The starting design is an antibody Fv, a heavy-chain and a light-chain variable domain, aimed at a phage tail protein from a Caulobacteraceae bacterium. Every structure here is modelled and every verdict on binding is a computed prediction; nothing has been measured in a lab.

Target, phage tail protein: MNLASKILAIKLKEETMSVPEWDAIIGIREMNVEQRLRFAEDAKKWPAVAMVRLLITCAFDPETGKPLFEQAHHDSLLQQPGAVVDRIVTEICRISGLGTAESEAAEKN

Starting design, heavy chain then light chain: VH: QVQLQESGPGLVKPSQTLSLTCTVSAYSSNTLTYWNWIRQHPGKGLEWIGYITNSGSTRYNPSLKSRVTISRDTSKNQFSLKLSSVTAADTAVYYCARYKYSGRDTSWGQGTTLTVSS VL: DIQMTQSPSSLSASVGDRVTITCRASQNIMKFLAWYQQKPGKVPKPLIYSAKNLQSGVPSRFSGSGSGTDFTLTISSLQPEDVATYFCHQMVNHSVTFGAGTKLELK

Folding the sequences together gives this model.
């Protein structure tokens, strides 16, 4: 396998997180380049839309590996408690290398 | 049935880096799986050291984080622990363990004793 | 971090007794608590996952209950081979912690 092929086979990071308000454990996935750019653009103009789109893109059902939410859930997600959604977004950003300096400094490298 | 086996030096001098390897056999799942290192000091309870996931994400016990690195070699079905600057306080039985997020299908290795002594 | 408080730290019971061990989490961990049995010189053996589900090969005298923060392991009729230390374990919110253990002995 040549160097380019090895690089392009690297998988996005995945973790679980608990959301007790939803009585659930959800999967969260690192943003790829396209998703990171879209999030950055959305966050400048429409922060709430950016957060909900990030959930639709990066949250998954850890049992099946499939997306947890769909575009049809967009308006319903906007009605969820903002603190819950914000906590999930913060974790997705952290595993994507966009998290708080504290979170990244607490990890080795 | 997943089987795990620890390997390592058994005896390490103070200030050295401990290096342990867990070899995994009969593994075939692609779902999110947690590959853990756990230790038990003589006569004491269990202390979690850290994990690495099948996607490469790591988490470490905050009390050990500055000294711990966990890594994978997927080509050999192995994951490894490095613990730097060891002291006598690091003497323990070290276990590797596989855990799914729900706790179903949990598997532990047999453990390997590490002694830190001059 | 989520602290796990396990009680009692030790107990003595007679063969045939009903034994109850508790574990309390500092935060809501829903149902995601596991129980382990460890005999002297042996590796911890999984007993129960997700609070109440028996692992394969575990005798039916073992049972688990609870959700949220309060969890219980019960041995309905103690057998001599149940002498061990019992640990609870959780893995939520990027935190992995074990209870300090309950040492169970025969009277």
């Amino acid at each position: 396998m040549n160097l380019a092929s090895k690089i392009l086979a690297i998988k996005l990071k995945e973790e679980t997180m608990s959301v007790p308000e939803w009585d659930a454990i959800i999967g969260i996935r690192e943003m790829n380049v396209e998703q990171r750019l879209r999030f950055a653009e959305d966050a400048k103009k429409w922060p709430a839309v950016a957060m909900v789109r990030l959930l639709i893109t990066c949250a998954f059902d850890p049992e099946t590996g499939k997306p947890l939410f769909e575009q049809a859930h967009h308006d319903s997600l906007l009605q969820q408690p903002g603190a819950v959604v914000d906590r999930i977004v913060t974790e997705i950003c952290r595993i994507s290398g966009l998290g708080t300096a504290e979170s990244e400094a607490a990890e080795k490298n | 049935q997943v089987q795990l086996q620890e390997s390592g030096p058994g005896l390490v001098k103070p200030s050295q880096t401990l290096s342990l390897t867990c070899t995994v056999s009969a593994y075939s799942s692609n779902t999110l799986t947690y590959w853990n290192w756990i230790r038990q000091h003589p006569g004491k309870g269990l202390e979690w050291i850290g994990y690495i996931t099948n996607s490469g994400s790591t988490r470490y016990n905050p009390s050990l984080k500055s000294r711990v690195t966990i890594s994978r070699d997927t080509s050999k079905n192995q994951f490894s622990l490095k613990l730097s600057s060891v002291t006598a306080a690091d003497t323990a039985v070290y276990y590797c363990a596989r855990y799914k997020y729900s706790g179903r299908d949990t598997s532990w290795g047999q453990g390997t004793t590490l002694t830190v002594s001059s | 971090d989520i602290q796990m408080t396990q009680s009692p730290s030790s107990l003595s019971a007679s063969v045939g007794d009903r034994v109850t061990i508790t574990c309390r989490a500092s935060q809501n961990i829903m149902k995601f608590l596991a129980w382990y049995q460890q005999k002297p010189g042996k590796v911890p053996k999984p007993l129960i996952y997700s609070a109440k589900n028996l692992q394969s090969g575990v005798p039916s005298r073992f049972s688990g209950s609870g959700s949220g923060t309060d969890f219980t392991l019960t041995i309905s009729s103690l057998q001599p081979e149940d002498v061990a230390t019992y640990f609870c374990h959780q893995m939520v919110n990027h935190s992995v912690t074990f209870g300090a253990g309950t040492k169970l002995e025969l009277k």

Residues are counted straight along each chain, so the numbers will not match standard antibody numbering schemes.

The target's site is a strand carrying E14, E15, T16 and S18, a second strand with D23, A24 and I25, and a nearby loop with P62 and E63. The heavy chain covers the first strand and the loop. Its L32 packs against E14 and E15, Y34 hydrogen-bonds to T16, and S55 and S57 hydrogen-bond to the backbone of E14. R59 forms a salt bridge with E15 but also sits near R94, another positive charge. Y101 packs against I25, P62 and E63 and hydrogen-bonds to E63, which also pairs with R104. The light chain takes the other side: M30 rests on S18, D23 and A24, F32 packs on I25, N93 hydrogen-bonds to S18, and H94 hydrogen-bonds to the backbone of T16.

## Trial 1: light-chain M91H

The thing to know about light-chain M91H is that it is predicted to leave the interaction with the target about as it was. The starting design therefore remains the best design so far. M91 has no steady contact with the target, and H91 only grazes the target's I25. Its neighbors shift a little: light-chain N93 picks up a hydrogen bond to the backbone of S18, and H94 packs on E15. A likely reason for the tie is that position 91 sits at the margin of the interface, so swapping its side chain changes little.

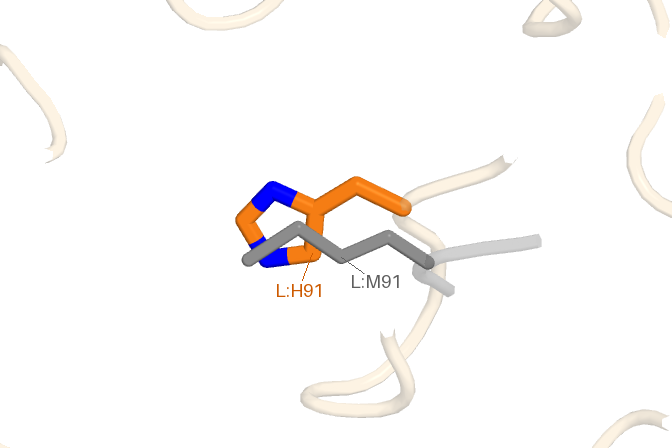
Light-chain M91H, with the old side chain in gray and the new one in orange; no target residue, which would be blue, is close enough to be drawn. The close-ups each come from a single predicted structure, whose polar contacts are dashed; only those that persist from model to model count as bonds in the text.

## Trial 2: heavy-chain L32H and light-chain N28F

The double variant, heavy-chain L32H with light-chain N28F, is a drop: it is predicted to bind the target worse. The best design so far is unchanged. Heavy-chain L32 lies against the target's E14 and E15, while light-chain N28 makes only glancing contact with P20. The model does not place either replacement reliably, so their new contacts can't be read. Histidine is more polar than leucine, which may cost some of the packing at position 32, but the two substitutions are not separated.

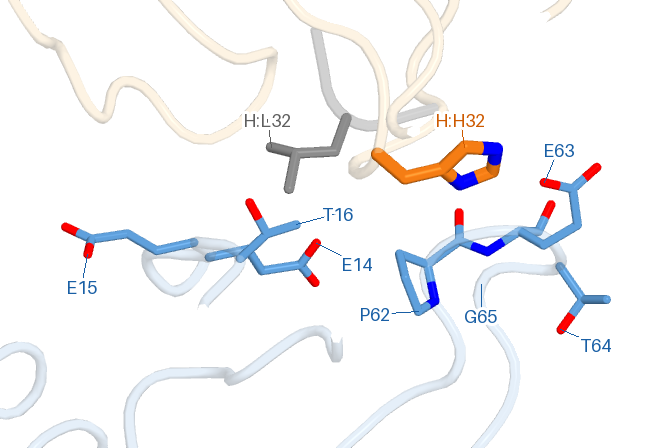
Heavy-chain L32H, shown near the target's E14, E15, T16, P62, E63, T64 and G65.

## Trial 3: heavy-chain Y101D and light-chain N93H

Predicted affinity flag for heavy-chain Y101D plus light-chain N93H: down. Neither substitution is carried forward. Heavy-chain Y101 packs on I25, P62 and E63 of the target and hydrogen-bonds to E63; light-chain N93 hydrogen-bonds to S18. Neither new side chain has a trustworthy position in the model. The plainest suspicion falls on Y101D, which trades a large aromatic ring for a small negative charge in a spot next to the negative E63. Still, N93H could share the blame.

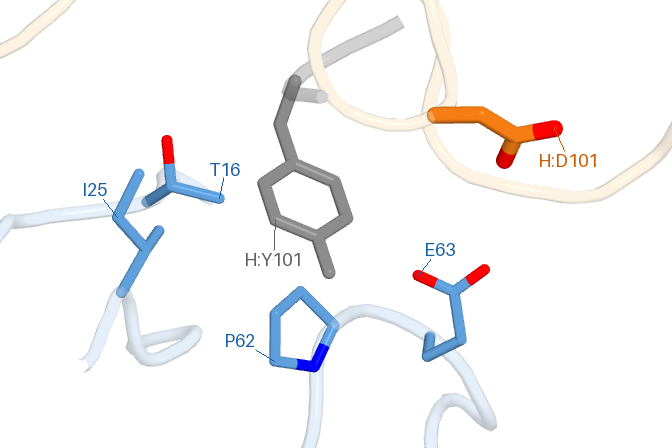
Heavy-chain Y101D, laid onto the earlier design's pose, near the target's T16, I25, P62 and E63.

## Trial 4: heavy-chain R59Y and Y101H

Together, heavy-chain R59Y and Y101H are predicted to leave the binder's hold on the target tighter than in the best design so far. Both are kept, and this pair defines the new best. At position 59, arginine's salt bridge with the target's E15 gives way to a tyrosine that packs on E15 and hydrogen-bonds to both E15 and R94. At position 101, histidine keeps the packing on I25, P62 and E63 but loses the hydrogen bond to E63. Removing a positive charge from beside R94 probably helps, though the trial can't say how the gain divides between the two.

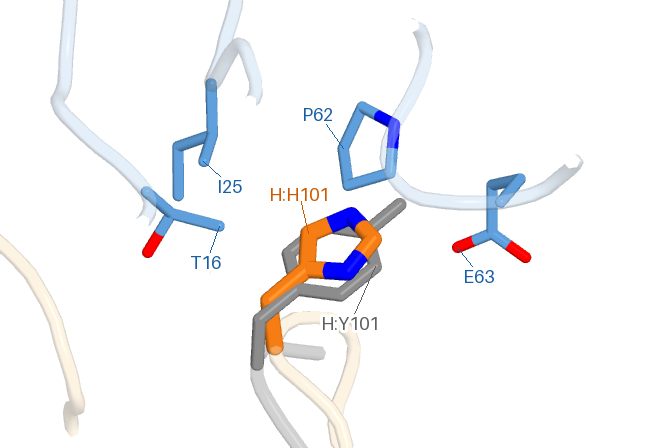
Heavy-chain Y101H, near the target's T16, I25, P62 and E63.

## Trial 5: light-chain N93D

Against the best design so far, light-chain N93D likely ties on binding. It is not carried forward. N93 hydrogen-bonds to the target's S18, and D93 still does, adding a hydrogen bond to the S18 backbone. The substitution also brings in a negative charge. The tie probably reflects how alike the two side chains are in size and polarity: the serine keeps its partner, and the extra hydrogen bond brings no predicted advantage.

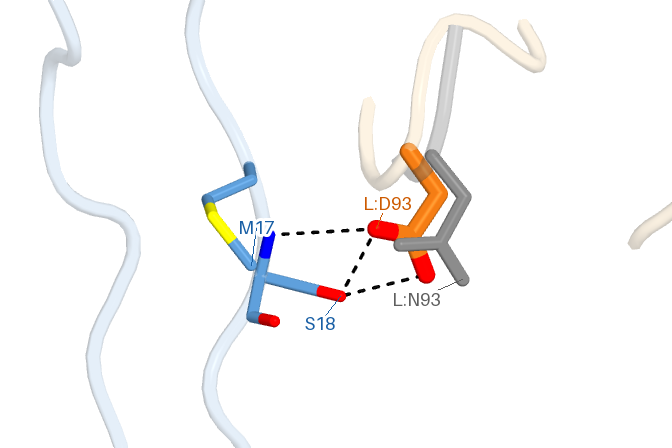
Light-chain N93D, near the target's M17 and S18.

## Trial 6: heavy-chain Y34W and S55N, light-chain V92N

The way I see it, the trio of heavy-chain Y34W, heavy-chain S55N and light-chain V92N is a large predicted loss for binding. All three are dropped. Heavy-chain Y34 hydrogen-bonds to the target's T16. S55 packs on K13 and E14 and hydrogen-bonds to the E14 backbone. Light-chain V92 just touches S18 and I25. None of the replacements is modelled with confidence. Two of them are bulkier than what they replace, and S55 and Y34 both have defined partners, so crowding is a reasonable guess. Which substitution does the most damage remains open.

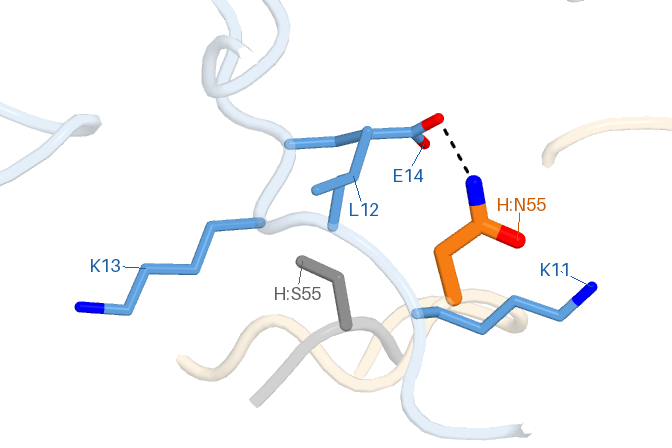
Heavy-chain S55N, near the target's K11, L12, K13 and E14.

## Trial 7: light-chain V92M

The thing to know about light-chain V92M is that it is predicted to weaken the interaction with the target. V92 stays. In the best design so far this valine has only slight contact with the target's S18 and I25, and the model gives no dependable position for M92. Both side chains are nonpolar, so polarity is an unlikely culprit. Methionine is longer and more flexible, and it may simply fit less well in the space valine occupies.

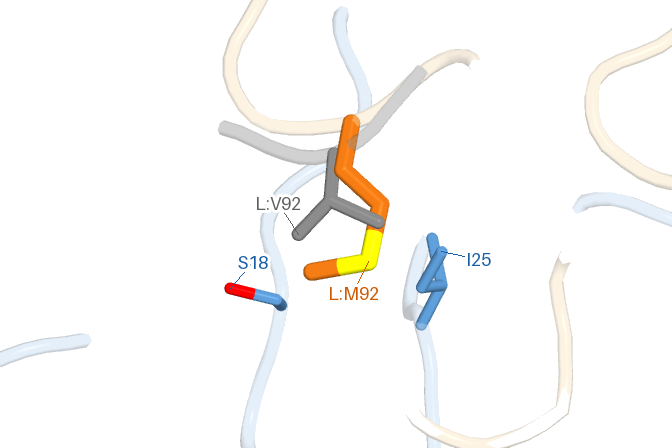
Light-chain V92M, near the target's S18 and I25.

## Trial 8: heavy-chain T31D and R104S, light-chain F32H

The variant combining heavy-chain T31D, heavy-chain R104S and light-chain F32H is a drop, predicted to bind the target far worse. None of it is kept. Heavy-chain T31 brushes the target's E63, R104 has no steady contact in the current best, and light-chain F32 packs on I25. None of the new side chains settles into a reliable pose. Charge offers one likely reason: T31D adds a negative group near the negative E63, while R104S removes a positive one from the same region. F32H may contribute too, and the trial doesn't separate them.

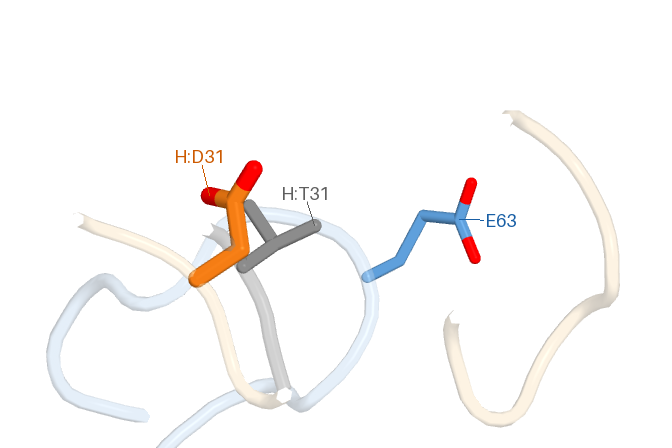
Heavy-chain T31D, near the target's E63.

## Trial 9: heavy-chain Y34F

Predicted affinity flag for heavy-chain Y34F: up. It is carried forward, joining R59Y and Y101H in the best design so far. Y34 hydrogen-bonds to the target's T16; F34 gives up that bond and packs on T16 instead. The two side chains differ by a single hydroxyl group, so the ring itself is retained. Perhaps the hydroxyl costs more to bury than its hydrogen bond returns. The contacts alone would not have forecast this, since they show a swap rather than a clear addition.

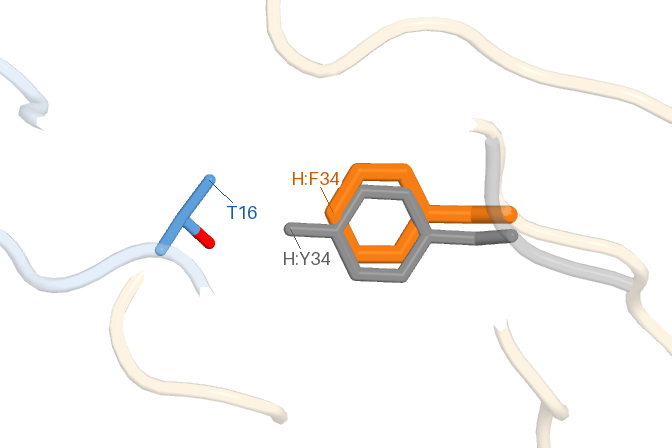
Heavy-chain Y34F, near the target's T16.

## Trial 10: heavy-chain T31L

Heavy-chain T31L is predicted to leave the binder's hold on the target much looser than in the best design so far. T31 is retained. The threonine has light contact with the target's P62, E63, T64 and G65, and L31 packs on T64. Around it, heavy-chain L32 gains packing on T16 and F60 but loses E14 and E15, S57 loses its hydrogen bond to E15, and light-chain H94 packs on T16. The likely cost is the weakened grip on E14 and E15, which the new nonpolar contacts don't appear to repay.

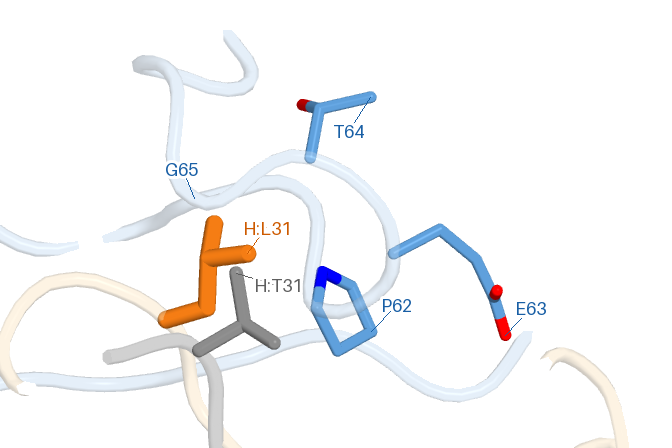
Heavy-chain T31L, near the target's P62, E63, T64 and G65.

## Trial 11: heavy-chain T31L and light-chain F32Y

Against the best design so far, heavy-chain T31L with light-chain F32Y likely loses on binding. Neither is adopted. L31 now only skims the target's T64. Heavy-chain L32 gains F60 but loses E14, and S55 loses its packing on K13 and E14. Heavy-chain K100 gains packing on E63 and a hydrogen bond to its backbone. On the light chain, Y32 keeps I25, adds packing on A24 and hydrogen-bonds to the I25 backbone. T31L is again accompanied by lost packing on E14, a likely source of the predicted loss, but this pair alone doesn't show what F32Y does.

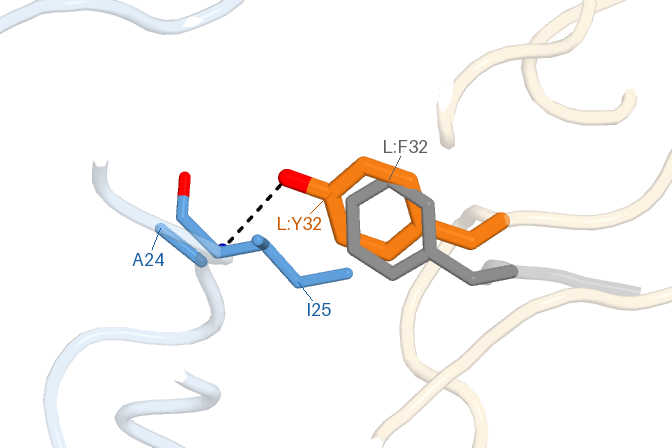
Light-chain F32Y, near the target's A24 and I25.

## Trial 12: light-chain F32Y

The way I see it, light-chain F32Y on its own is a non-event for predicted binding. The best design so far keeps F32. The contacts match those of the previous trial: F32 packs on the target's I25, while Y32 packs on A24 and I25 and hydrogen-bonds to the I25 backbone. The aromatic ring is preserved, and the added hydroxyl finds a partner. One possible reading is that the new hydrogen bond only offsets the cost of burying a more polar group.

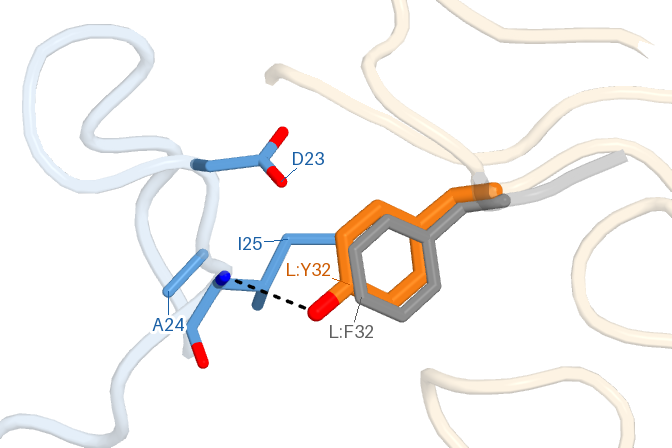
Light-chain F32Y, near the target's D23, A24 and I25.

## Trial 13: light-chain M30N

The thing to know about light-chain M30N is that it is predicted to weaken the interaction with the target severely. M30 stays. The methionine packs on the target's D23 and A24, and N30 has no position the model can vouch for. Asparagine is shorter and more polar, so it probably can't replace the broad nonpolar surface that methionine lays over this strand. As a lone substitution, this is a clear sign that the model depends on position 30.

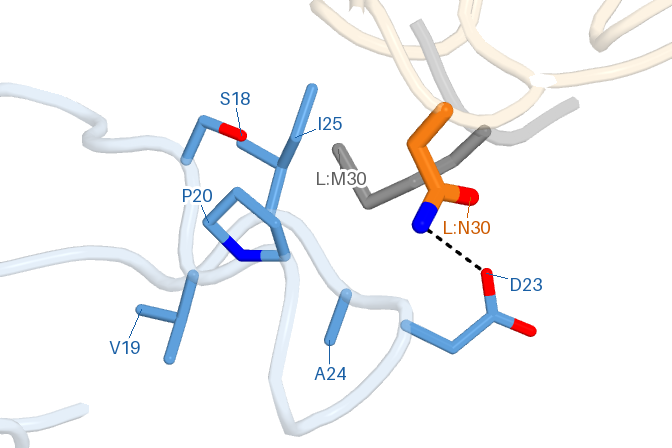
Light-chain M30N, near the target's S18, V19, P20, D23, A24 and I25.

## Trial 14: heavy-chain T58I and S102P, light-chain F32Y

The variant joining heavy-chain T58I, heavy-chain S102P and light-chain F32Y is a keeper: it is predicted to bind the target better. All three enter the best design so far. Position 58 has no steady target contact before or after. At 102, a serine that merely brushes the target's E63 becomes a proline that packs on it, while heavy-chain H101 loses its own packing there. Light-chain Y32 again packs on A24 and I25 and hydrogen-bonds to the I25 backbone. The backbone of heavy-chain N30 also gains a hydrogen bond to K11. Since F32Y alone is a predicted tie, the gain probably needs one or both heavy-chain substitutions, but no trial isolates them.

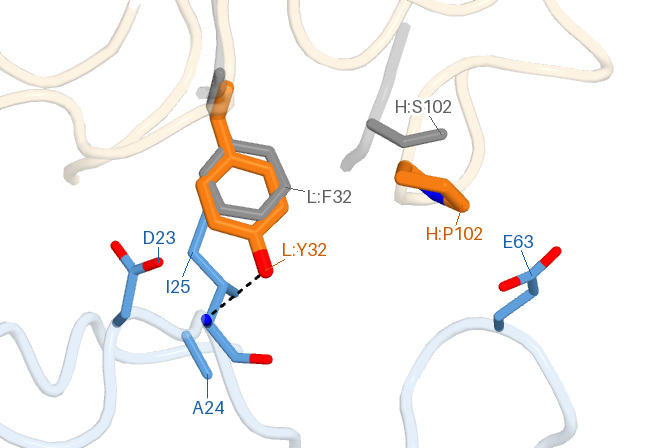
Light-chain F32Y and heavy-chain S102P, near the target's D23, A24, I25 and E63.

## Trial 15: heavy-chain N54V and Y59I, light-chain N93S

Predicted affinity flag for heavy-chain N54V, heavy-chain Y59I and light-chain N93S: sharply down. None is kept. Heavy-chain N54 lightly touches the target's K11, Y59 packs on and hydrogen-bonds to E15, and light-chain N93 hydrogen-bonds to S18. The model can't place the three replacements with confidence. Y59I is a natural suspect, because isoleucine has neither an aromatic ring nor a side-chain group able to hydrogen-bond with E15. The other two changes keep that from being certain.

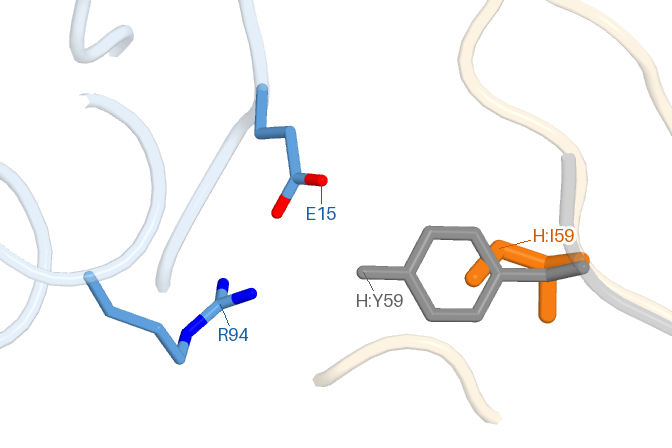
Heavy-chain Y59I, laid onto the earlier design's pose, near the target's E15 and R94.

## Trial 16: heavy-chain T53K, light-chain Y32F and H94Y

Heavy-chain T53K, light-chain Y32F and light-chain H94Y are together predicted to leave the binder's hold on the target far looser than in the best design so far. None is carried forward. Heavy-chain T53 barely meets the target's E14, light-chain Y32 packs on A24 and I25 and hydrogen-bonds to the I25 backbone, and H94 packs on E15. The new side chains have no reliable poses. Phenylalanine and tyrosine tie at position 32 in an earlier background, so Y32F alone seems an unlikely cause of so large a loss. T53K and H94Y are not separated, and the contacts don't settle the matter.

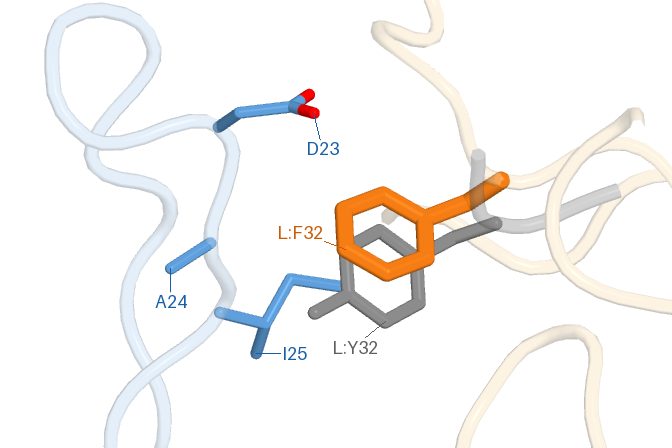
Light-chain Y32F, near the target's D23, A24 and I25.

## The final design

The overall best is the design from trial 14. It carries heavy-chain Y34F, T58I, R59Y, Y101H and S102P, plus light-chain F32Y, and its predicted binding is far better than the starting design's. The modelled interface earns only moderate confidence.

Final design, heavy chain then light chain: VH: QVQLQESGPGLVKPSQTLSLTCTVSAYSSNTLTFWNWIRQHPGKGLEWIGYITNSGSIYYNPSLKSRVTISRDTSKNQFSLKLSSVTAADTAVYYCARYKHPGRDTSWGQGTTLTVSS VL: DIQMTQSPSSLSASVGDRVTITCRASQNIMKYLAWYQQKPGKVPKPLIYSAKNLQSGVPSRFSGSGSGTDFTLTISSLQPEDVATYFCHQMVNHSVTFGAGTKLELK

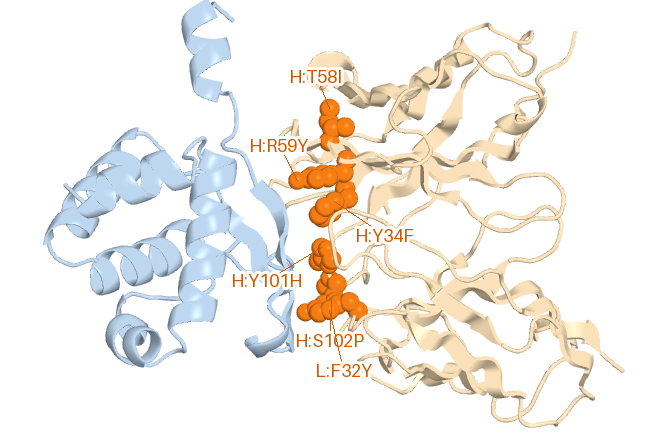
The whole final complex, with the target in pale blue, the binder in pale orange, and the side chains that differ from the start as orange spheres.

## What this target wants from a binder

The predictions favor a heavy chain that holds the E14–E15 strand with a mix of nonpolar and polar side chains. L32 supplies packing, and S55 and S57 supply hydrogen bonds. The warnings against L32H and S55N come from combined trials, so they are provisional. Position 31 favors threonine: leucine there loses both alone and in a pair. Position 34 favors a phenylalanine ring against T16 over tyrosine.

At position 59, tyrosine suits a spot between negative E15 and positive R94. Both the gain with tyrosine and the loss with isoleucine come from combined trials, however. Near E63, the predictions favor packing from P102 and a positive charge from R104, and adding negative charge looks unwise. That advice also rests on combinations.

On the light chain, M30 is the clearest anchor: the D23–A24 surface wants a long, nonpolar side chain, and asparagine alone is a severe predicted loss. Position 32 wants an aromatic ring facing I25, with phenylalanine and tyrosine about equal when tested directly. Position 92 favors compact valine over methionine. Position 93 wants a small polar side chain that can hydrogen-bond to S18; asparagine and aspartate tie, while histidine and serine appear only in losing combinations. H94 is best left alone until tyrosine is tried there by itself.